# Shaping a minibinder against a bacterial phage-related protein

Target, a phage-related protein from bacteria (possibly one domain of it): MPTLEIEGKQYQARCDFKFERTAEEKYNEKDESGNKQGGLRNVYLGLLEQRSSLYLIRFWDCALSHLKDKKPSVEKIEEALAKVIEDEGAKGAERLYKEAFQAVDQSGFFAVQVKRIWQDFDVLKKEIKQRVGETEAEFLKRKQEREDAKEMMAELEKLRKEMNK

Starting binder, 77 residues: DDEDDEDLLVSFLFGRLQRLIYRANASSDSEESRKISRRIRKVMARLKRLRPGDDSPYRLYNRETAAARRRRRRRRR

This is the structural model for those sequences.
């Protein structure tokens, strides 16, 4: 599990129920109807697809939740991450992204949720069939949206491989 | 079936929209913000094509943008 120095102390990330609770309470992903899809899914996909220090902050905010009253504030986590990036440049940022993503992606604790995310993406790669009553023009539009989705999923798969190297 | 698969795609795109809006509202770089805004518009257009009568993407965008403006005004003190 990755570590981060905050105010002279070393902190170790933990992928556990407290991680998941913080993600759900603070960083929940919702579908178009407002139904909760899960904060863990949002943090995981944010690390993968956005490559943004904002998602590093979210990761560490979740990963240190087991510390309770000894947990550093989000502001202190942000300052610590900023210091690493300032001191190490682009290489430091890339290391931080890869370590955070690998921690979630390869976590035994989150293995079922991660597997289901990628299973959902695999479903979107299936060829679609014209529906009863659907015109050919309507079908071709829907098919094009599915082909674009397949390209997005392929991009995400490539990013996942890169993040795990 | 195809309809359930379409729901997966819509849910994924909505989540991506949320993540892009979060980045856009936190960015202080105008060029980065413009690039993210173009991606947001593309995702919203795709959601509109998949669910033409559903305005939830616009409600999300407006809500998060208004909230971000309020936070920035308070921090300017």
């Amino acid at each position: 599990m990755p570590t981060l120095e905050i105010e002279g102390k070393q902190y170790q990330a933990r992928c556990d129920f407290k991680f998941e609770r913080t993600a759900e309470e603070k960083y929940n992903e919702k579908d178009e109807s407002g139904n909760k899809q899960g904060g863990l899914r949002n943090v995981y996909l944010g690390l993968l697809e956005q490559r943004s220090s904002l998602y590093l902050i979210r990761f560490w905010d979740c990963a240190l939740s087991h510390l309770k009253d000894k947990k550093p504030s989000v502001e202190k986590i942000e300052e610590a991450l900023a210091k690493v990036i300032e001191d190490e440049g682009a290489k430091g940022a890339e290391r931080l992204y890869k370590e955070a993503f690998q921690a979630v992606d390869q976590s035994g604790f989150f293995a079922v949720q991660v597997k289901r995310i990628w299973q959902d993406f695999d479903v979107l790669k299936k060829e679609i069939k014209q529906r009863v009553g659907e015109t050919e023009a309507e079908f071709l539009k829907r098919k094009q949206e599915r082909e674009d989705a397949k390209e997005m999923m392929a991009e995400l798969e490539k990013l996942r491989k890169e993040m795990n190297k | 079936d195809d309809e359930d698969d379409e729901d997966l795609l819509v849910s994924f795109l909505f989540g991506r929209l949320q993540r892009l809006i979060y980045r856009a509202n936190a960015s202080s770089d105008s060029e980065e913000s413009r690039k993210i805004s173009r991606r947001i518009r593309k995702v919203m257009a795709r959601l509109k094509r998949l669910r033409p009568g559903d305005d939830s993407p616009y409600r999300l965008y407006n809500r998060e943008t208004a909230a971000a403006r309020r936070r920035r005004r308070r921090r300017r003190r």

The site is mostly helical. The target's Phe121, Leu124, Met152 and Leu156 offer nonpolar surface, Glu29, Glu49 and Gln50 offer polar partners, and loops around Glu32 and Arg131 lie at the margins. The binder meets them mainly with its first helix.

All structures and outcomes here are computed by a structural model, so they are plausible but untested. Each step mutates the baseline, the best design so far. Mutated residues belong to the binder, and their contact partners to the target.

## Step 1

What do G15R and R23Y do? In helix 1, Gly15 grazes the target's Glu29, while Arg23 hydrogen-bonds to Gln50 and lies against Ser52.

Result: The variant scores far below the baseline, with no reliable pose. Arginine may crowd the space that glycine leaves open, or tyrosine may fit poorly beside Gln50.

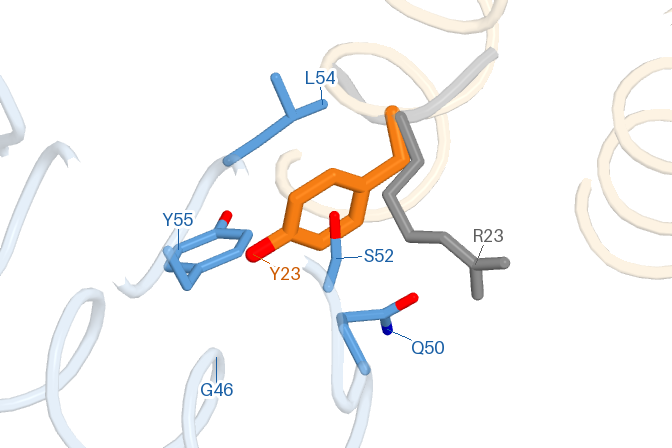
R23Y near the target's Gln50 and Ser52, overlaid on the baseline pose, with the old side chain gray, the new one orange and target residues blue. Only one of the repeated predictions is pictured each time, with dashes for its possible hydrogen bonds; only those that persist from model to model count as bonds in the text.

## Step 2

How do L9M, V10N and R19Y fare in helix 1? Leu9 rests on the target's Leu124 and Ala149, and Val10 on Glu32. Arg19 forms salt bridges with Glu29 and Glu49 and contacts Asn42, Leu45, Gln50 and Tyr55.

Result: The calculation strongly disfavors them and cannot place the binder confidently. Tyrosine lacks the charge to pair with the glutamates, though the other mutations may also contribute.

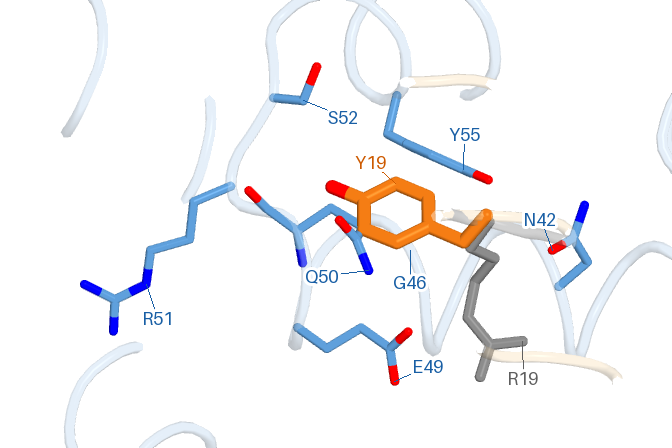
R19Y near the target's Glu49 and Tyr55, overlaid on the baseline pose.

## Step 3

What follows from D5N, R19T and Y22F? Asp5 touches the target's Val123 and pairs with Lys126, and Arg19 bridges the glutamates. Tyr22 lies against Leu54, Tyr55 and Arg58, hydrogen-bonding to the last.

Result: The modelled interface deteriorates sharply, leaving no dependable pose. Each mutation removes a charge or a hydroxyl, and threonine is probably too short to replace arginine's packing.

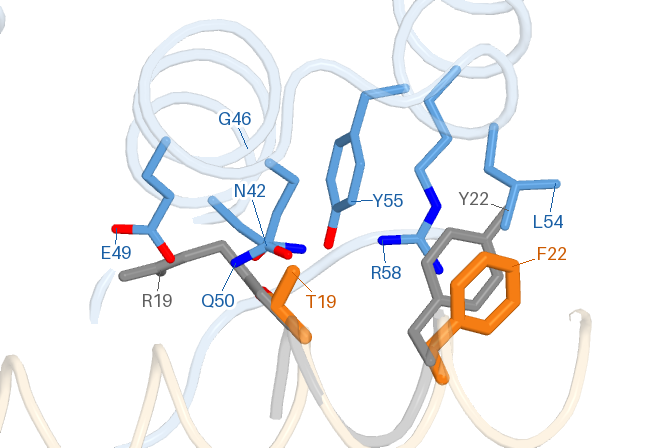
R19T and Y22F near the target's Glu49 and Arg58, overlaid on the baseline pose.

## Step 4

What about F14L, Q18F and R19F? Phe14 covers the target's loop from Lys30 to Glu32, Gln18 hydrogen-bonds to the Lys30 backbone, and Arg19 pairs with Glu29 and Glu49.

Result: This design scores far lower, and its placement is uncertain. Phenylalanine side chains can supply neither the hydrogen bond nor the salt bridges, a likely cost on this polar surface.

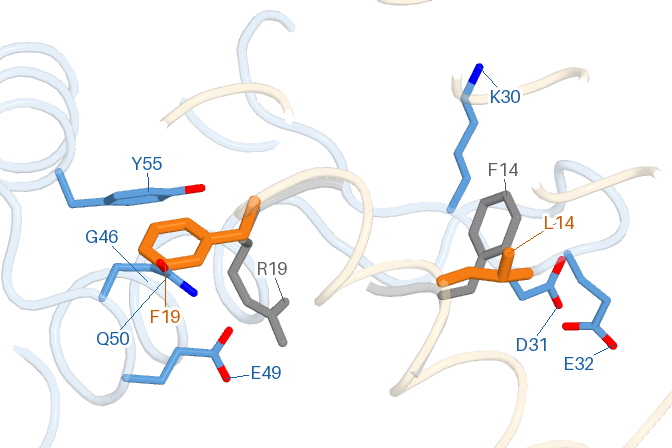
R19F and F14L near the target's Glu49 and Asp31, overlaid on the baseline pose.

## Step 5

How does the start of helix 1 respond to D2V and E6F? Asp2 touches the target's Ile128 and pairs with Arg142, while Glu6 pairs with Arg131.

Result: The pair is heavily disfavored, and no trustworthy pose emerges. Nonpolar side chains probably suit this arginine-rich edge less well than acids do.

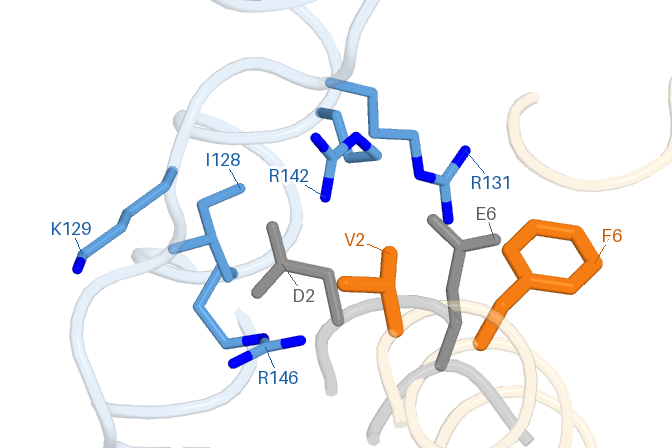
D2V and E6F near the target's Arg131 and Arg142.

## Step 6

What happens with Y22A and R23H? Tyr22 lies against the target's Leu54, Tyr55 and Arg58, and Arg23 hydrogen-bonds to Gln50 beside Ser52.

Result: The modelled interface improves, making this the new baseline. His23 keeps the Gln50 hydrogen bond and the packing, while Ala22 only brushes the tyrosine's former partners. The binder's Leu8 now reaches the target's Leu124, and Gln18 reaches Glu29. Smaller side chains may let the helix settle differently, but neither mutation can be credited alone.

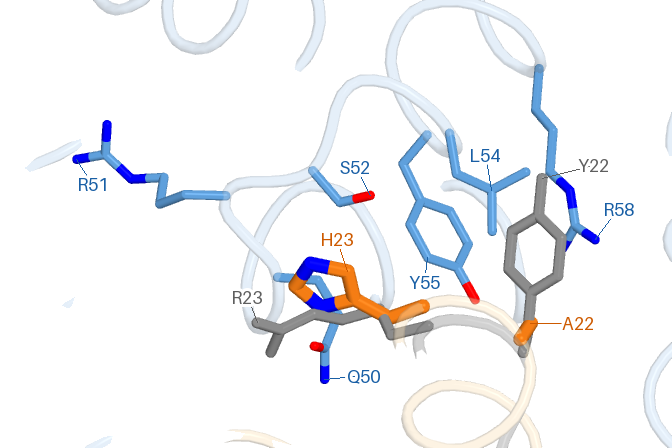
R23H and Y22A near the target's Gln50, Tyr55 and Arg58.

## Step 7

Where do R19S, E32S and R49W lead? Arg19 bridges the target's Glu29 and Glu49. In helix 2, the binder's Glu32 skims the target's Arg51, and Arg49 pairs with Glu145.

Result: The design scores far below the baseline and lacks a credible pose. Removing positive partners from two acidic patches is a plausible cause.

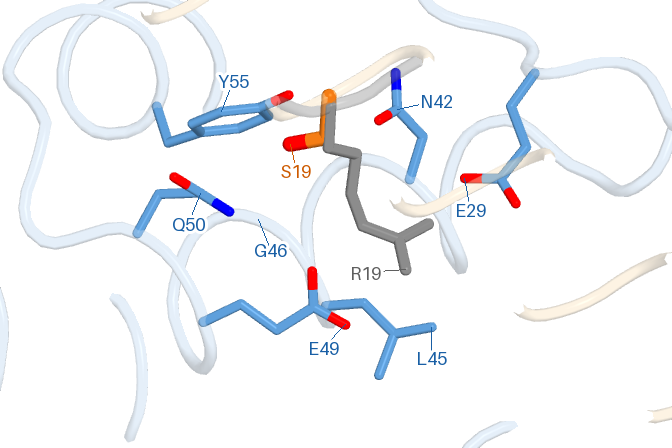
R19S near the target's Glu29 and Glu49, overlaid on the baseline pose.

## Step 8

What is the effect of E6N and R19L? In this baseline, Glu6 only grazes the target's Arg142 and Arg146, while Arg19 retains its salt bridges.

Result: The calculation strongly disfavors the pair, leaving the pose unresolved. Since Glu6 makes so little contact, suspicion falls on position 19, where leucine offers nonpolar packing but no charge.

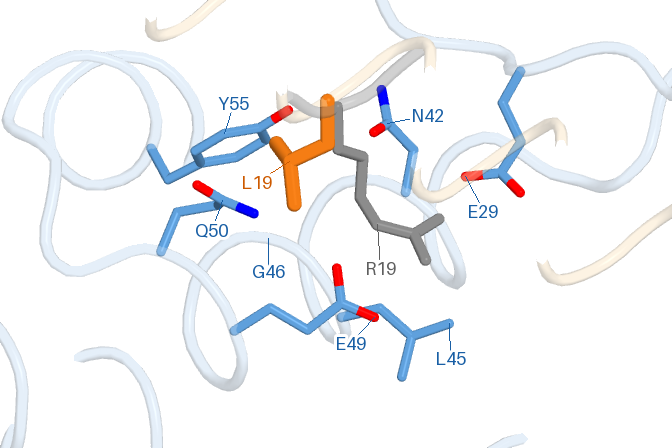
R19L near the target's Glu29 and Glu49, overlaid on the baseline pose.

## Step 9

How do E3D and D5N compare with the baseline? Glu3 brushes the target's Arg131, and Asp5 rests on Val123.

Result: They score about the same, and the baseline stays. Asp3 has no steady partner, and Asn5 still rests on Val123. The binder's Asp4 takes over from Asp2 at the target's Ile128 and Arg142, and adds a backbone hydrogen bond with Arg146. Neighboring acids seem able to stand in for each other here.

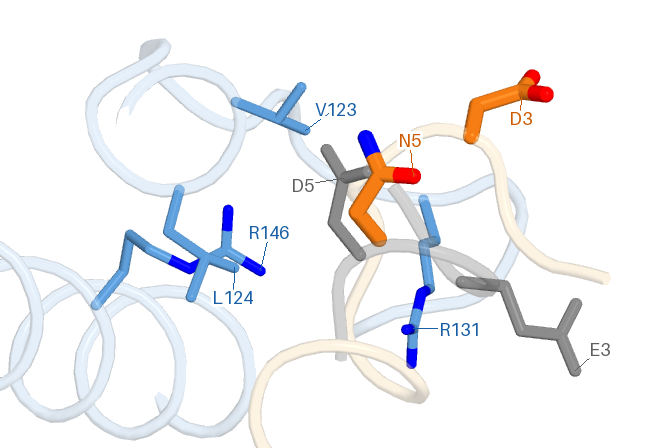
D5N and E3D near the target's Val123 and Arg131.

## Step 10

What comes of D2S, F14I and L50W? Asp2 meets the target's Ile128 and Arg142, Phe14 covers Lys30 to Glu32, and Leu50 in helix 2 touches Glu145.

Result: The variant scores below the baseline. Ser2 only grazes Arg131, Ile14 contacts just Asp31, and Trp50 lies against Arg142 and Glu145. The binder's Arg19 trades its Glu29 salt bridge for a hydrogen bond to Asn42. The target's Glu32 loses the binder's Val10 but pairs with its Arg59 and Arg63. These gains apparently fail to offset the lost salt bridges and loop coverage.

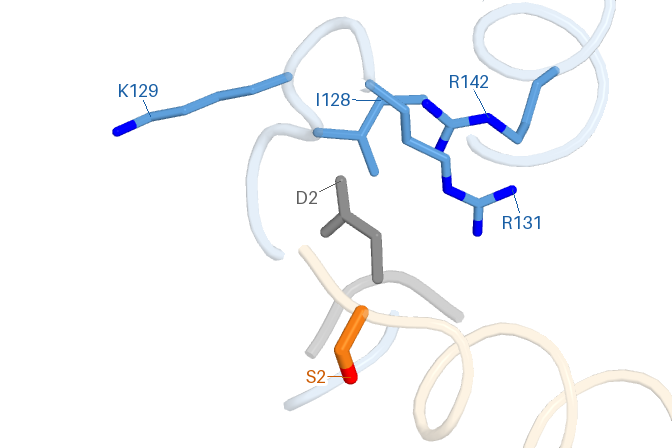
D2S near the target's Arg131 and Arg142.

## Step 11

How are G15K and R46T received? Gly15 lies just within reach of the target's Glu29. Arg46, in helix 2, pairs with Glu145 and touches Asp148.

Result: The modelled interface deteriorates greatly. Lys15 presses against Glu29 without forming a salt bridge, and Thr46 scarcely reaches Glu145. The binder's Leu20 gains contact with Gln50, while Val10 leaves Glu32. Lost charge at position 46, crowding at 15, or both may be responsible.

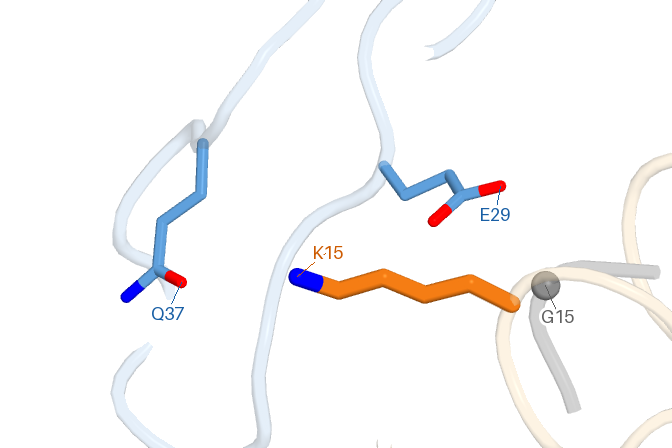
G15K near the target's Glu29 and Gln37.

## Step 12

What do D5M, F14R and R19F bring? Asp5 touches the target's Val123, Phe14 covers the Lys30 loop, and Arg19 links Glu29 and Glu49.

Result: They score far lower, with no convincing pose. An arginine at 14, despite the acidic loop nearby, apparently cannot make up for the combined losses.

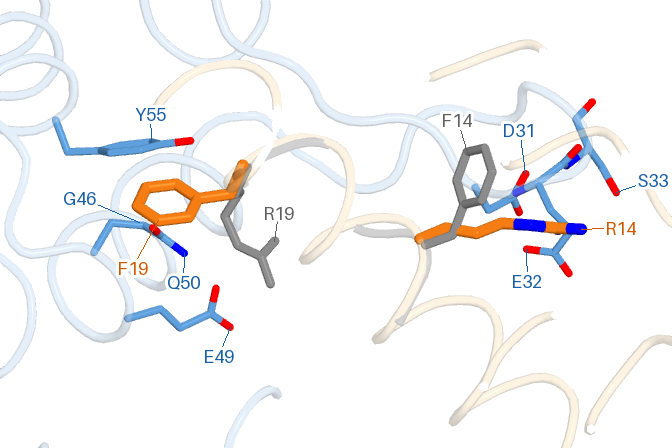
R19F and F14R near the target's Glu49 and Glu32, overlaid on the baseline pose.

## Step 13

What happens under F12Q, R19M and H23N? Phe12 nestles against the target's Phe121, Met152, Met153 and Leu156. Arg19 pairs with the glutamates, and His23 hydrogen-bonds to Gln50.

Result: The set is strongly disfavored, and the binder finds no reliable position. Glutamine is probably a poor match for the nonpolar patch, and methionine has much of arginine's length but none of its charge.

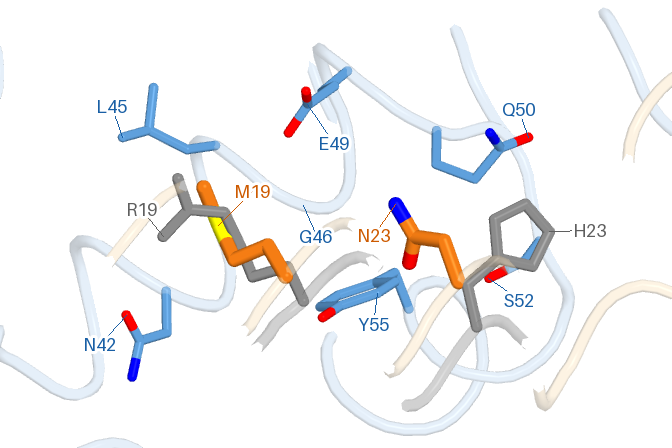
R19M and H23N near the target's Glu49 and Gln50.

## Step 14

How do R19L and A22W perform? Arg19 holds its salt bridges, and Ala22 lightly touches the target's Leu54, Tyr55 and Arg58.

Result: The modelled interface deteriorates severely, with no settled pose. Tryptophan may be too bulky, but the missing arginine could be explanation enough.

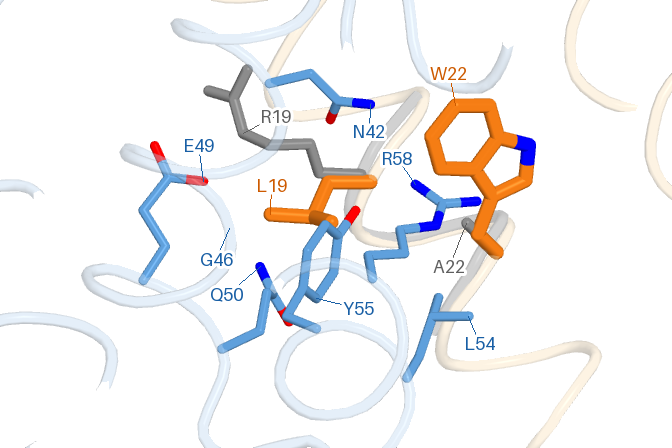
R19L and A22W near the target's Glu49 and Tyr55, overlaid on the baseline pose.

## Step 15

What about F12Y, L20T and R46K? Phe12 sits in the target's nonpolar patch, Leu20 brushes Gln50, and Arg46 pairs with Glu145 and touches Asp148.

Result: The design scores above the baseline and replaces it. Tyr12 keeps the ring's packing, extends it to Leu45 and Glu49, and hydrogen-bonds to Glu49. Thr20 and the binder's Arg39 both hydrogen-bond to Gln50, while Lys46 pairs with Asp148 and touches Met152. The binder's Arg16 gives up its Glu49 salt bridge and Met152 contact, and Val10 leaves Glu32. Adding hydrogen bonds while preserving ring and charge probably helps, though the individual shares are unknown.

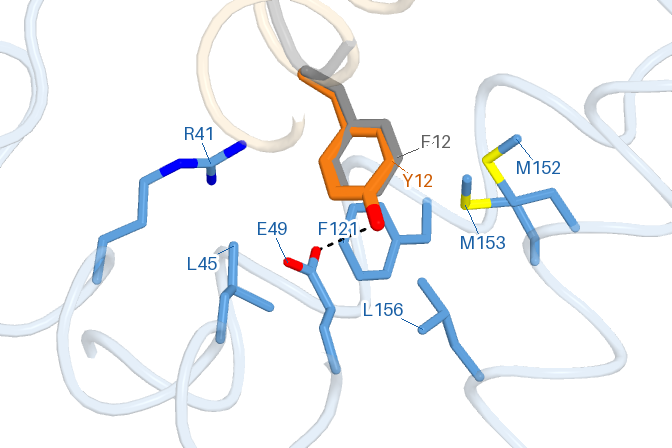
F12Y near the target's Glu49, Phe121 and Met152.

## Step 16

What follows from R41Q, D54N and D55N? The binder's Arg41 in helix 2 and Asp55 in helix 3 have no steady target partners. Asp54, in a loop, grazes the target's Glu32.

Result: The calculation strongly disfavors them and yields no secure pose. The contacts do not explain this; the binder's own fold may be affected.

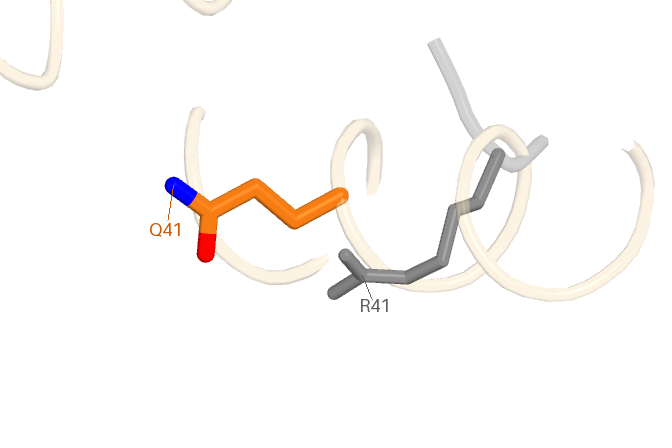
R41Q overlaid on the baseline pose, with no target residue close enough to draw.

## Step 17

How do R16L and A26D fare? In helix 1, Arg16 lies against the target's Glu49, and Ala26 against Leu54.

Result: The variant scores far below the baseline, its pose uncertain. Both mutations plausibly mismatch their surroundings, putting a nonpolar group beside an acid and a charge beside a leucine.

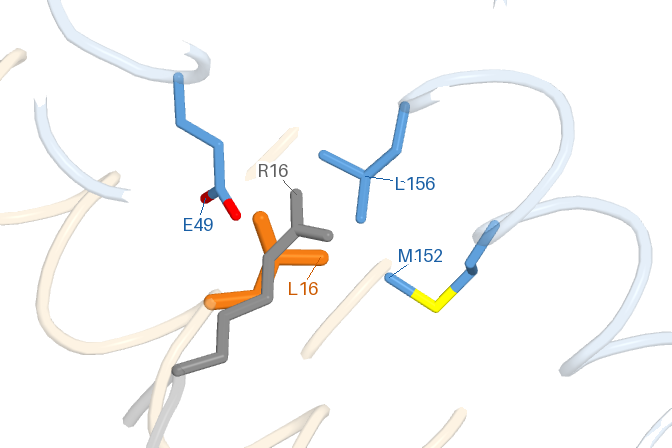
R16L near the target's Glu49 and Met152.

## Step 18

What is the effect of L8Y, G15F and R49Y? Leu8 rests on the target's Asp120 and Val123, Gly15 skims Glu29, and Arg49 pairs with Glu145.

Result: The modelled interface deteriorates steeply, and no confident placement remains. Rings at 8 and 15 may crowd the site, and tyrosine cannot keep the Glu145 salt bridge.

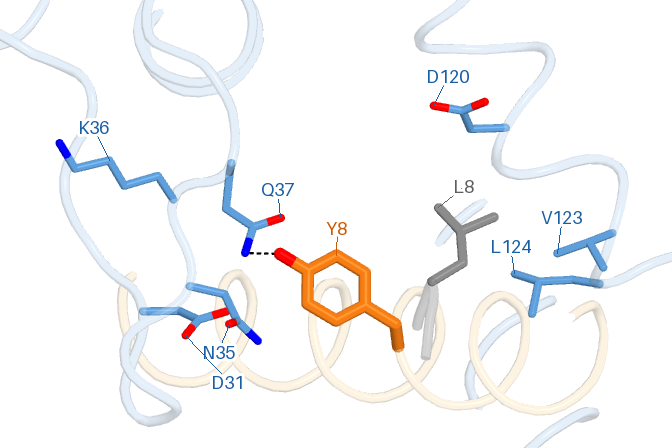
L8Y near the target's Asp120, Val123 and Leu124.

## What this target wants from a binder

The best design comes from step 15 and carries F12Y, L20T, Y22A, R23H and R46K. It scores above the start, and its interface is predicted with confidence.

Final binder: DDEDDEDLLVSYLFGRLQRTIAHANASSDSEESRKISRRIRKVMAKLKRLRPGDDSPYRLYNRETAAARRRRRRRRR

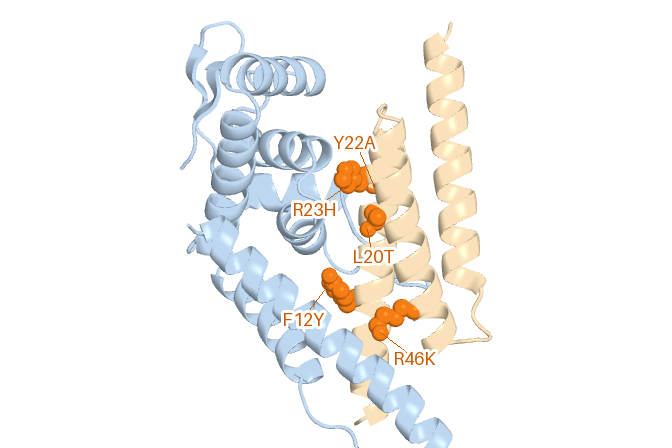
The final complex, with the target pale blue, the binder pale orange and side chains that differ from the start as orange spheres.

The predictions favor an aromatic ring at binder position 12, flanked by Leu8, Leu9 and Leu13, against the target's nonpolar surface. Tyrosine there can also reach Glu49. They favor Arg19 between the target's Glu29 and Glu49: every variant replacing it is strongly disfavored, although none changes it alone.

Around these anchors, the preferred design covers the target's Lys30 loop with Phe14 and Gln18, and offers hydrogen bonds to Gln50 from Thr20 and His23. Small residues occupy positions 15, 22 and 26. An acidic start to helix 1 faces the target's Arg142, and positive side chains at 46 and 49 meet Asp148 and Glu145.

Since all mutations come in groups, the cautions are inferences: avoid bulk at position 15, uncharged replacements for salt-bridging residues, and the assumption that residues with little target contact are free to change.